Point mutations in a minibinder against human Roundabout homolog 3

The target was an Ig-like C2-type domain of human Roundabout homolog 3.

Target sequence: PRIVEQPPDLLVSRGEPATLPCRAEGRPRPNIEWYKNGARVATVREDPRAHRLLLPSGALFFPRIVHGRRARPDEGVYTCVARNYLGAAASRNASLE

Starting binder sequence: SEEQLKKNEKDIKKLLSILIRHAMKQVRKIKERGQPEKAKEFKRDSMKEAIELIKQQMKKKGIKKLKADITYEDEDNKKKRKTFELEVN

Predicted starting complex, target first:
Amino acid sequence: PRIVEQPPDLLVSRGEPATLPCRAEGRPRPNIEWYKNGARVATVREDPRAHRLLLPSGALFFPRIVHGRRARPDEGVYTCVARNYLGAAASRNASLE
Amino acid sequence: SEEQLKKNEKDIKKLLSILIRHAMKQVRKIKERGQPEKAKEFKRDSMKEAIELIKQQMKKKGIKKLKADITYEDEDNKKKRKTFELEVN
């Protein structure tokens, strides 16, 4: 697989939505997985109230960014990985602040 | 239950509103950069993706039909209202 649209670095105010794009090509069509600071982002459940949603394109969508004064849980370095049975490709590391 | 179905519809409509408004904000940014053809393409693609996601949510929650009136600012910062009528099997 090959990453054809890389996620950019984002600067997002608290309470705003945000999207980290990631598009990949490959045969068979690769699955997209997201990692934050090296750890798998949990997107196993689609819920309209979910904090993070995986869009059909492979993008990671945040309906509402959380940047609190104690913690910034959405802040981090994100990487998408496109995988099929033939291999995997990783995106650039994208910072979300 | 009937109350849960109504709540799920409300949550899905809210998600659609967030998706549309976010997409239009991005469309306006692309247009401000002097890339109006890319803005048109992005608008088309992002609306299609939003609808696809909402239909997935509808299927997951057992909602066959959804009618949502969404207000947003268009690419020229003008207020618009659009009715989305969505159906899944």
């Amino acid at each position: 697989p090959r990453i054809v649209e890389q996620p950019p670095d984002l600067l997002v105010s608290r309470g705003e939505p945000a999207t980290l794009p990631c598009r990949a090509e490959g045969r068979p069509r690769p699955n997209i997985e997201w990692y934050k600071n090296g750890a798998r982002v949990a997107t196993v459940r689609e819920d309209p109230r979910a904090h993070r949603l995986l869009l059909p394109s492979g993008a990671l969508f945040f309906p509402r960014i959380v940047h609190g004064r104690r913690a910034r849980p959405d802040e981090g370095v994100y990487t998408c990985v496109a995988r099929n049975y033939l291999g995997a490709a990783a995106s650039r590391n994208a910072s979300l602040e | 239950s009937e109350e849960q179905l109504k709540k799920n519809e409300k949550d899905i409509k809210k998600l659609l509103s967030i998706l549309i408004r976010h997409a239009m904000k991005q469309v306006r940014k692309i247009k401000e950069r002097g890339q109006p053809e890319k803005a048109k393409e992005f608008k088309r693609d992002s609306m299609k993706e939003a609808i696809e996601l909402i239909k997935q949510q509808m299927k997951k929650k057992g909602i066959k039909k959804l009618k949502a009136d969404i207000t947003y600012e268009d690419e020229d910062n003008k207020k618009k209202r659009k009715t989305f009528e969505l159906e899944v099997n």

All structures and all changes in affinity described here were computed, not measured.

1. The first variant carried L19M in helix 1 of the starting binder, where leucine packed against target F61. Predicted affinity increased, and the variant became the baseline. Methionine kept the F61 contact, while binder I18 lost its own. The more flexible side chain may have fitted the aromatic ring better.

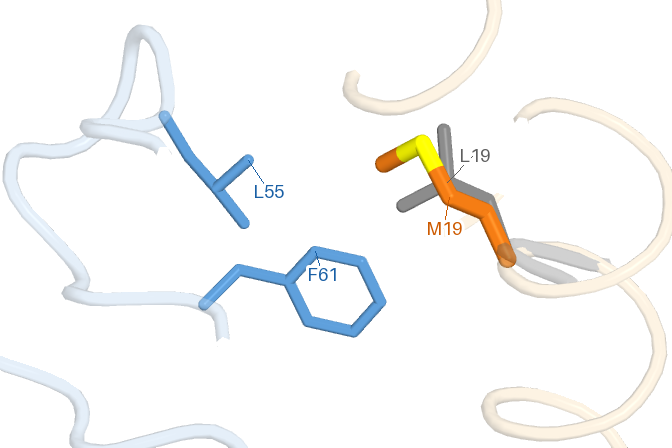
L19M beside target L55 and F61, with the old side chain in gray, the new one in orange and target residues in blue. The close-ups each come from a single predicted structure, whose polar contacts are dashed; the discussion ignores those that don't recur across predictions.

2. D11Y replaced a helix 1 aspartate that lay against target loop residues P48 and R49. The mutation decreased predicted affinity and was dropped. Tyrosine only grazed target L53, and binder I12 and L15 lost contact with P48. The bulky ring probably disturbed the fit of this loop, where a small acid suited the nearby arginine.

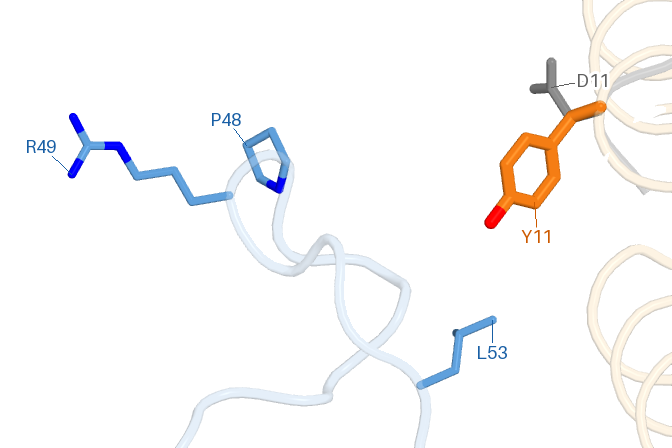
D11Y with target P48, R49 and L53.

3. In helix 2, E49V replaced a glutamate that contacted target L55 and P56 and hydrogen-bonded to the backbone and side chain of target S57. Predicted affinity decreased sharply, and the baseline was retained. The variant could not be placed reliably on the target, so its contacts were unknown. Valine may have removed the hydrogen bonds without supplying enough packing in return.

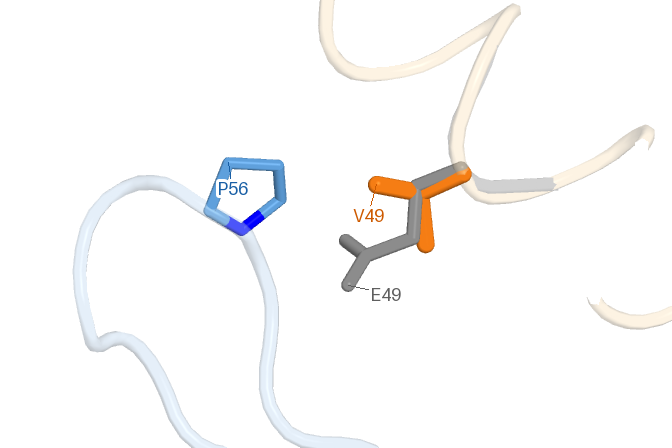
E49V near target P56, with the old binder superimposed on the new pose.

4. H22T altered a helix 1 histidine that rested against target P17, A18 and F61 and hydrogen-bonded to target T19. A large decrease in predicted affinity followed, and histidine was kept. No dependable binding arrangement emerged. Threonine can form hydrogen bonds, but it presumably lacked the reach and flat surface of the ring.

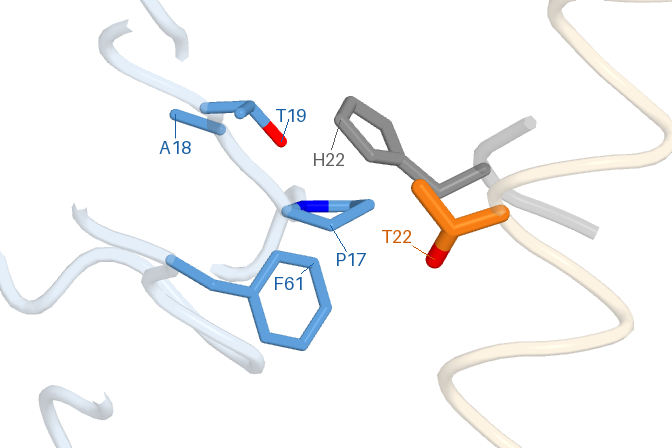
H22T with target P17, A18, T19 and F61.

5. Q57R changed a helix 2 glutamine that hydrogen-bonded to the backbone of target R45 and packed along target E46, D47 and P48. Predicted affinity decreased, and the variant was set aside. Arginine made only glancing contact with target V44 and L53, while binder D11 and I12 lost their packing on the loop. Despite the acidic residues nearby, the long charged side chain appeared to fit poorly.

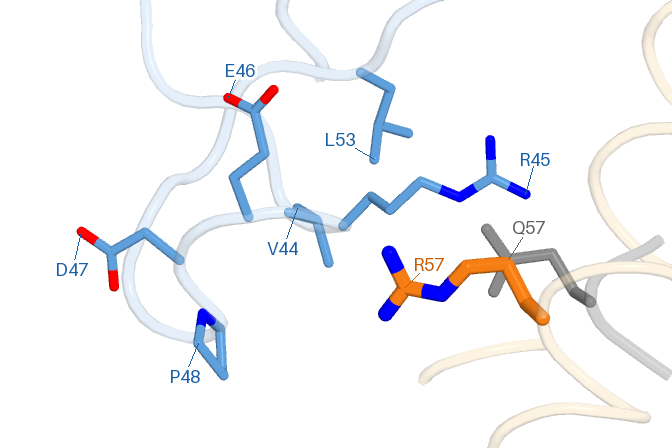
Q57R with target V44 through P48 and L53.

6. Q57I placed isoleucine at the same site, where glutamine met the target loop from R45 to P48. This increased predicted affinity, and the mutation joined L19M in the baseline. Isoleucine packed against target E46 and P48 without the backbone hydrogen bond. Together with the arginine result, this suggested that compact nonpolar packing suited the loop better than a longer polar group did.

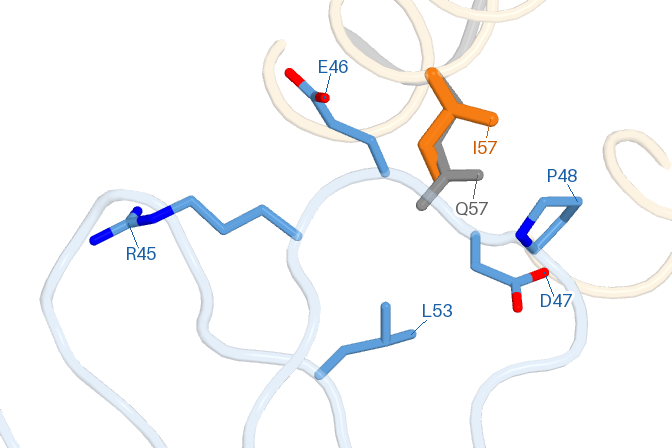
Q57I with target R45 through P48 and L53.

7. Q56M replaced the neighboring helix 2 glutamine, which only brushed target E46 and P56. Predicted affinity was essentially unchanged, and the mutation was not kept. Methionine contacted target R45, and binder K60 gained a salt bridge to target E46, but binder I18 and L53 lost contact with target P63 and P56, respectively. The gains and losses may have cancelled.

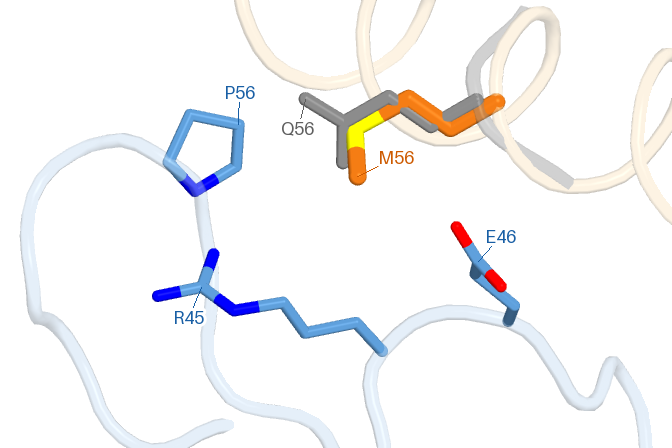
Q56M with target R45, E46 and P56.

8. In helix 1, K25S replaced a lysine that formed a salt bridge with target E16. There was little change in predicted affinity, so the baseline stood. Serine made no persistent target contact, and binder I18 lost its packing on target P17 and P63. The salt bridge apparently contributed little, as is common for charge pairs exposed to water.

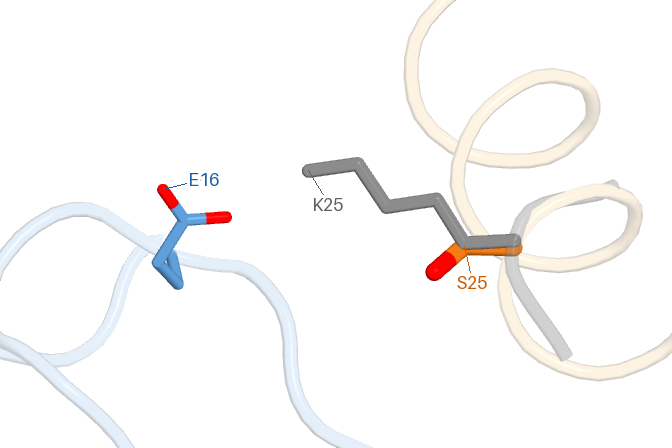
K25S with target E16.

9. H22V substituted valine for the histidine that touched target P17, A18, T19 and F61. Predicted affinity decreased markedly, and the variant was discarded. Valine still contacted P17 and F61 but lost A18 and the hydrogen bond to T19. New packing of binder L15 and I18 on F61 evidently did not compensate. As with threonine, a short branched side chain seemed unable to stand in for the polar ring.

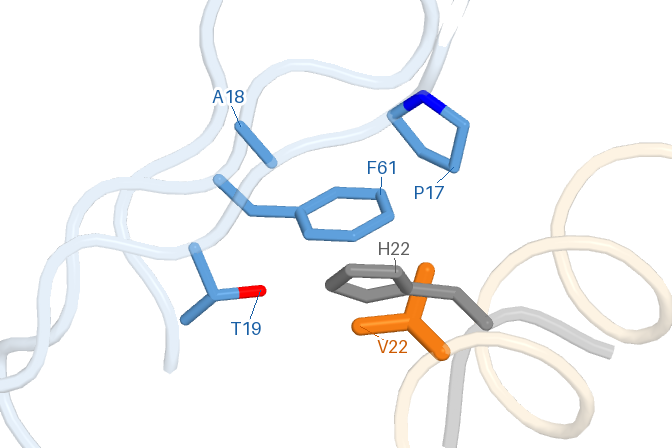
H22V with target P17, A18, T19 and F61.

10. E52Y exchanged a helix 2 glutamate that lay against target P56 for tyrosine. The result was a decrease in predicted affinity, and glutamate was retained. Tyrosine also contacted P56, but binder L53 no longer did, and binder K61 came near the like-charged target R49. Aromatic rings often pack well on proline, so the cost may have come from these surrounding shifts.

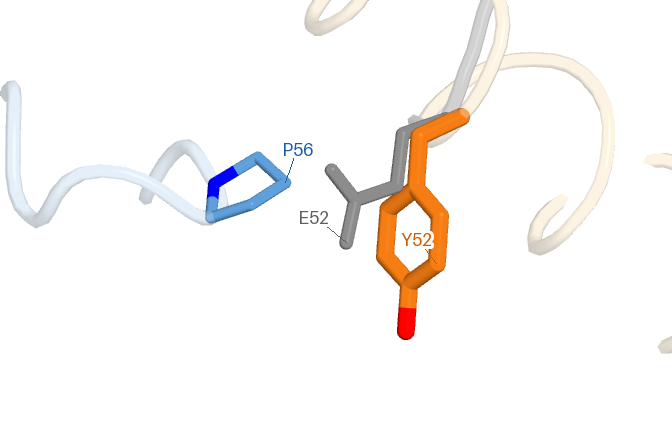
E52Y with target P56.

11. E49I replaced the glutamate that packed on target L55, P56 and S57 and hydrogen-bonded to S57. Predicted affinity stayed about level, and the mutation was not adopted. Isoleucine preserved the packing without the hydrogen bonds. Its larger nonpolar surface may have offset their loss where valine's could not, although valine had been tested on an earlier baseline.

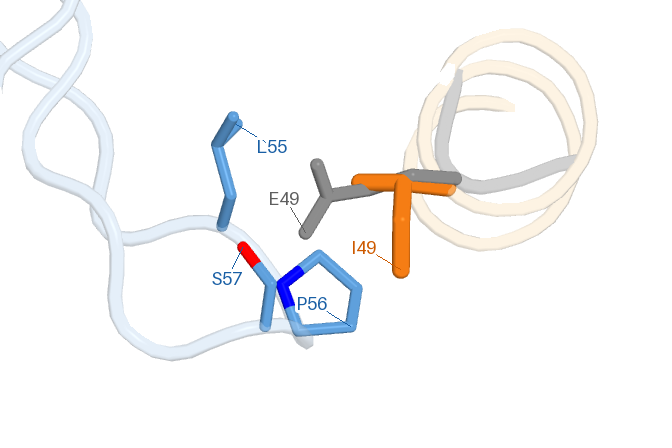
E49I with target L55, P56 and S57.

12. L53S put serine in place of a leucine in binder helix 2 that contacted target P56. Predicted affinity increased, and the baseline now carried L19M, L53S and Q57I. Serine still touched P56, and the contacts did not explain the gain. One possibility was that a smaller side chain let the helix settle more easily against the target.

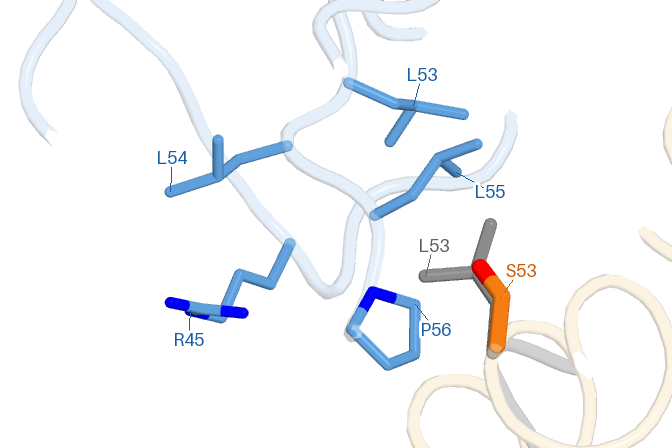
Binder mutation L53S with target R45 and L53 through P56.

13. E49D shortened the acidic side chain that contacted target L55 and P56 and hydrogen-bonded to target S57. The effect on predicted affinity was negligible, and glutamate stayed. Aspartate kept the L55 contact and the hydrogen bonds but no longer reached P56, and binder D11 lost a salt bridge to target R49. The preserved bonds to S57 probably made the shorter side chain tolerable.

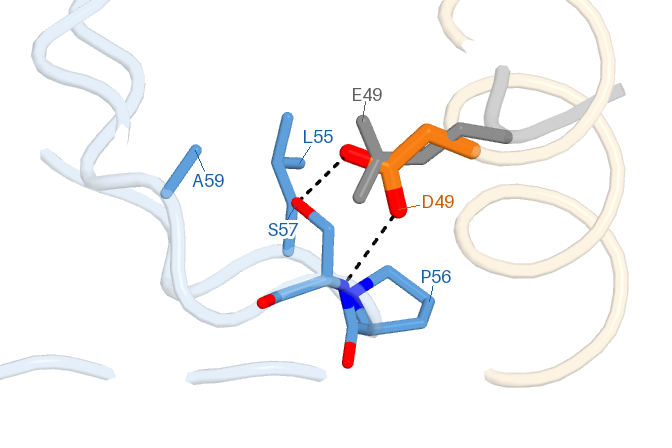
E49D with target L55, P56, S57 and A59.

14. H22V was tested again, now on the baseline containing L53S, where histidine still engaged target P17, A18, T19 and F61. Predicted affinity decreased steeply, and the mutation was rejected. Valine again contacted only P17 and F61, with binder L15 and I18 also packing on F61. The repeat supported the inference that the histidine's shape and hydrogen bond were hard to replace.

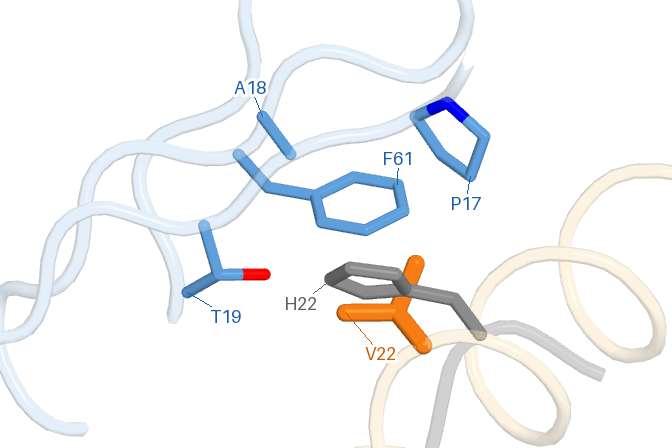
H22V with target P17, A18, T19 and F61.

15. K25P introduced proline into helix 1 in place of the lysine paired with target E16. This decreased predicted affinity, and lysine was kept. Proline had no lasting target contact, and binder K14 and K61 came near the like-charged target R64 and R49, respectively. Because serine had given up the same salt bridge at no clear cost, distortion of the helix was the likelier cause.

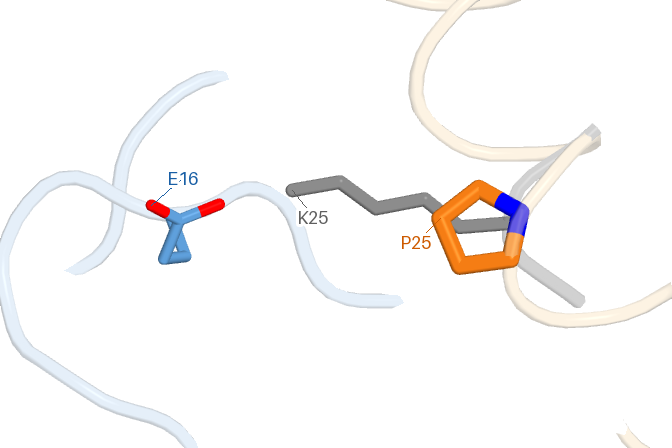
K25P with target E16.

16. Q26A trimmed a helix 1 glutamine that lightly touched target T19. Predicted affinity remained much the same, and the baseline was left as it was. Alanine made no stable target contact, and the salt bridge between binder K25 and target E16 disappeared. Both interactions therefore appeared peripheral.

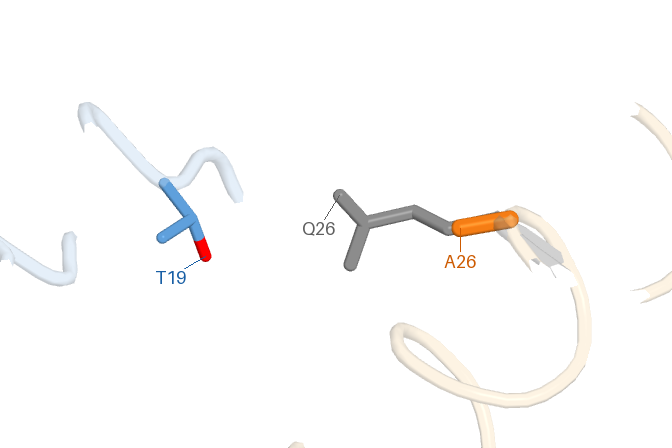
Q26A with target T19.

The best design combined L19M, L53S and Q57I. It showed a large increase in predicted affinity over the starting binder, and its interface was modelled with confidence.

Final binder sequence: SEEQLKKNEKDIKKLLSIMIRHAMKQVRKIKERGQPEKAKEFKRDSMKEAIESIKQIMKKKGIKKLKADITYEDEDNKKKRKTFELEVN

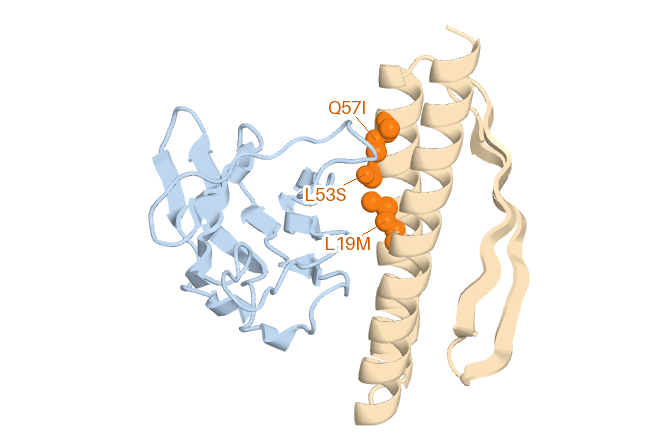
The final complex, with the target in pale blue, the binder in pale orange and side chains that differ from the start as orange spheres.

Overall, the predictions favored an interface carried by two binder helices. On helix 1, they favored histidine at position 22, with its ring against target P17, A18 and F61 and a hydrogen bond to target T19. Methionine was preferred to leucine at position 19, beside target F61. The target loop around P48 and R49 was met by binder D11, I12 and L15, and the small acid at position 11 was preferred to tyrosine.

On helix 2, the predictions favored a compact hydrophobic residue at position 57, against target E46 and P48, and the small serine at position 53, against target P56. Position 49 accepted either an acid that hydrogen-bonded to target S57 or an isoleucine that covered target L55 through S57. Binder positions 25, 26 and 56 tolerated serine, alanine and methionine, respectively, without benefit. The predictions most strongly disfavored threonine or valine at binder position 22 and valine at 49, and they also weighed against tyrosine at 11 or 52, arginine at 57 and proline within the helix at 25.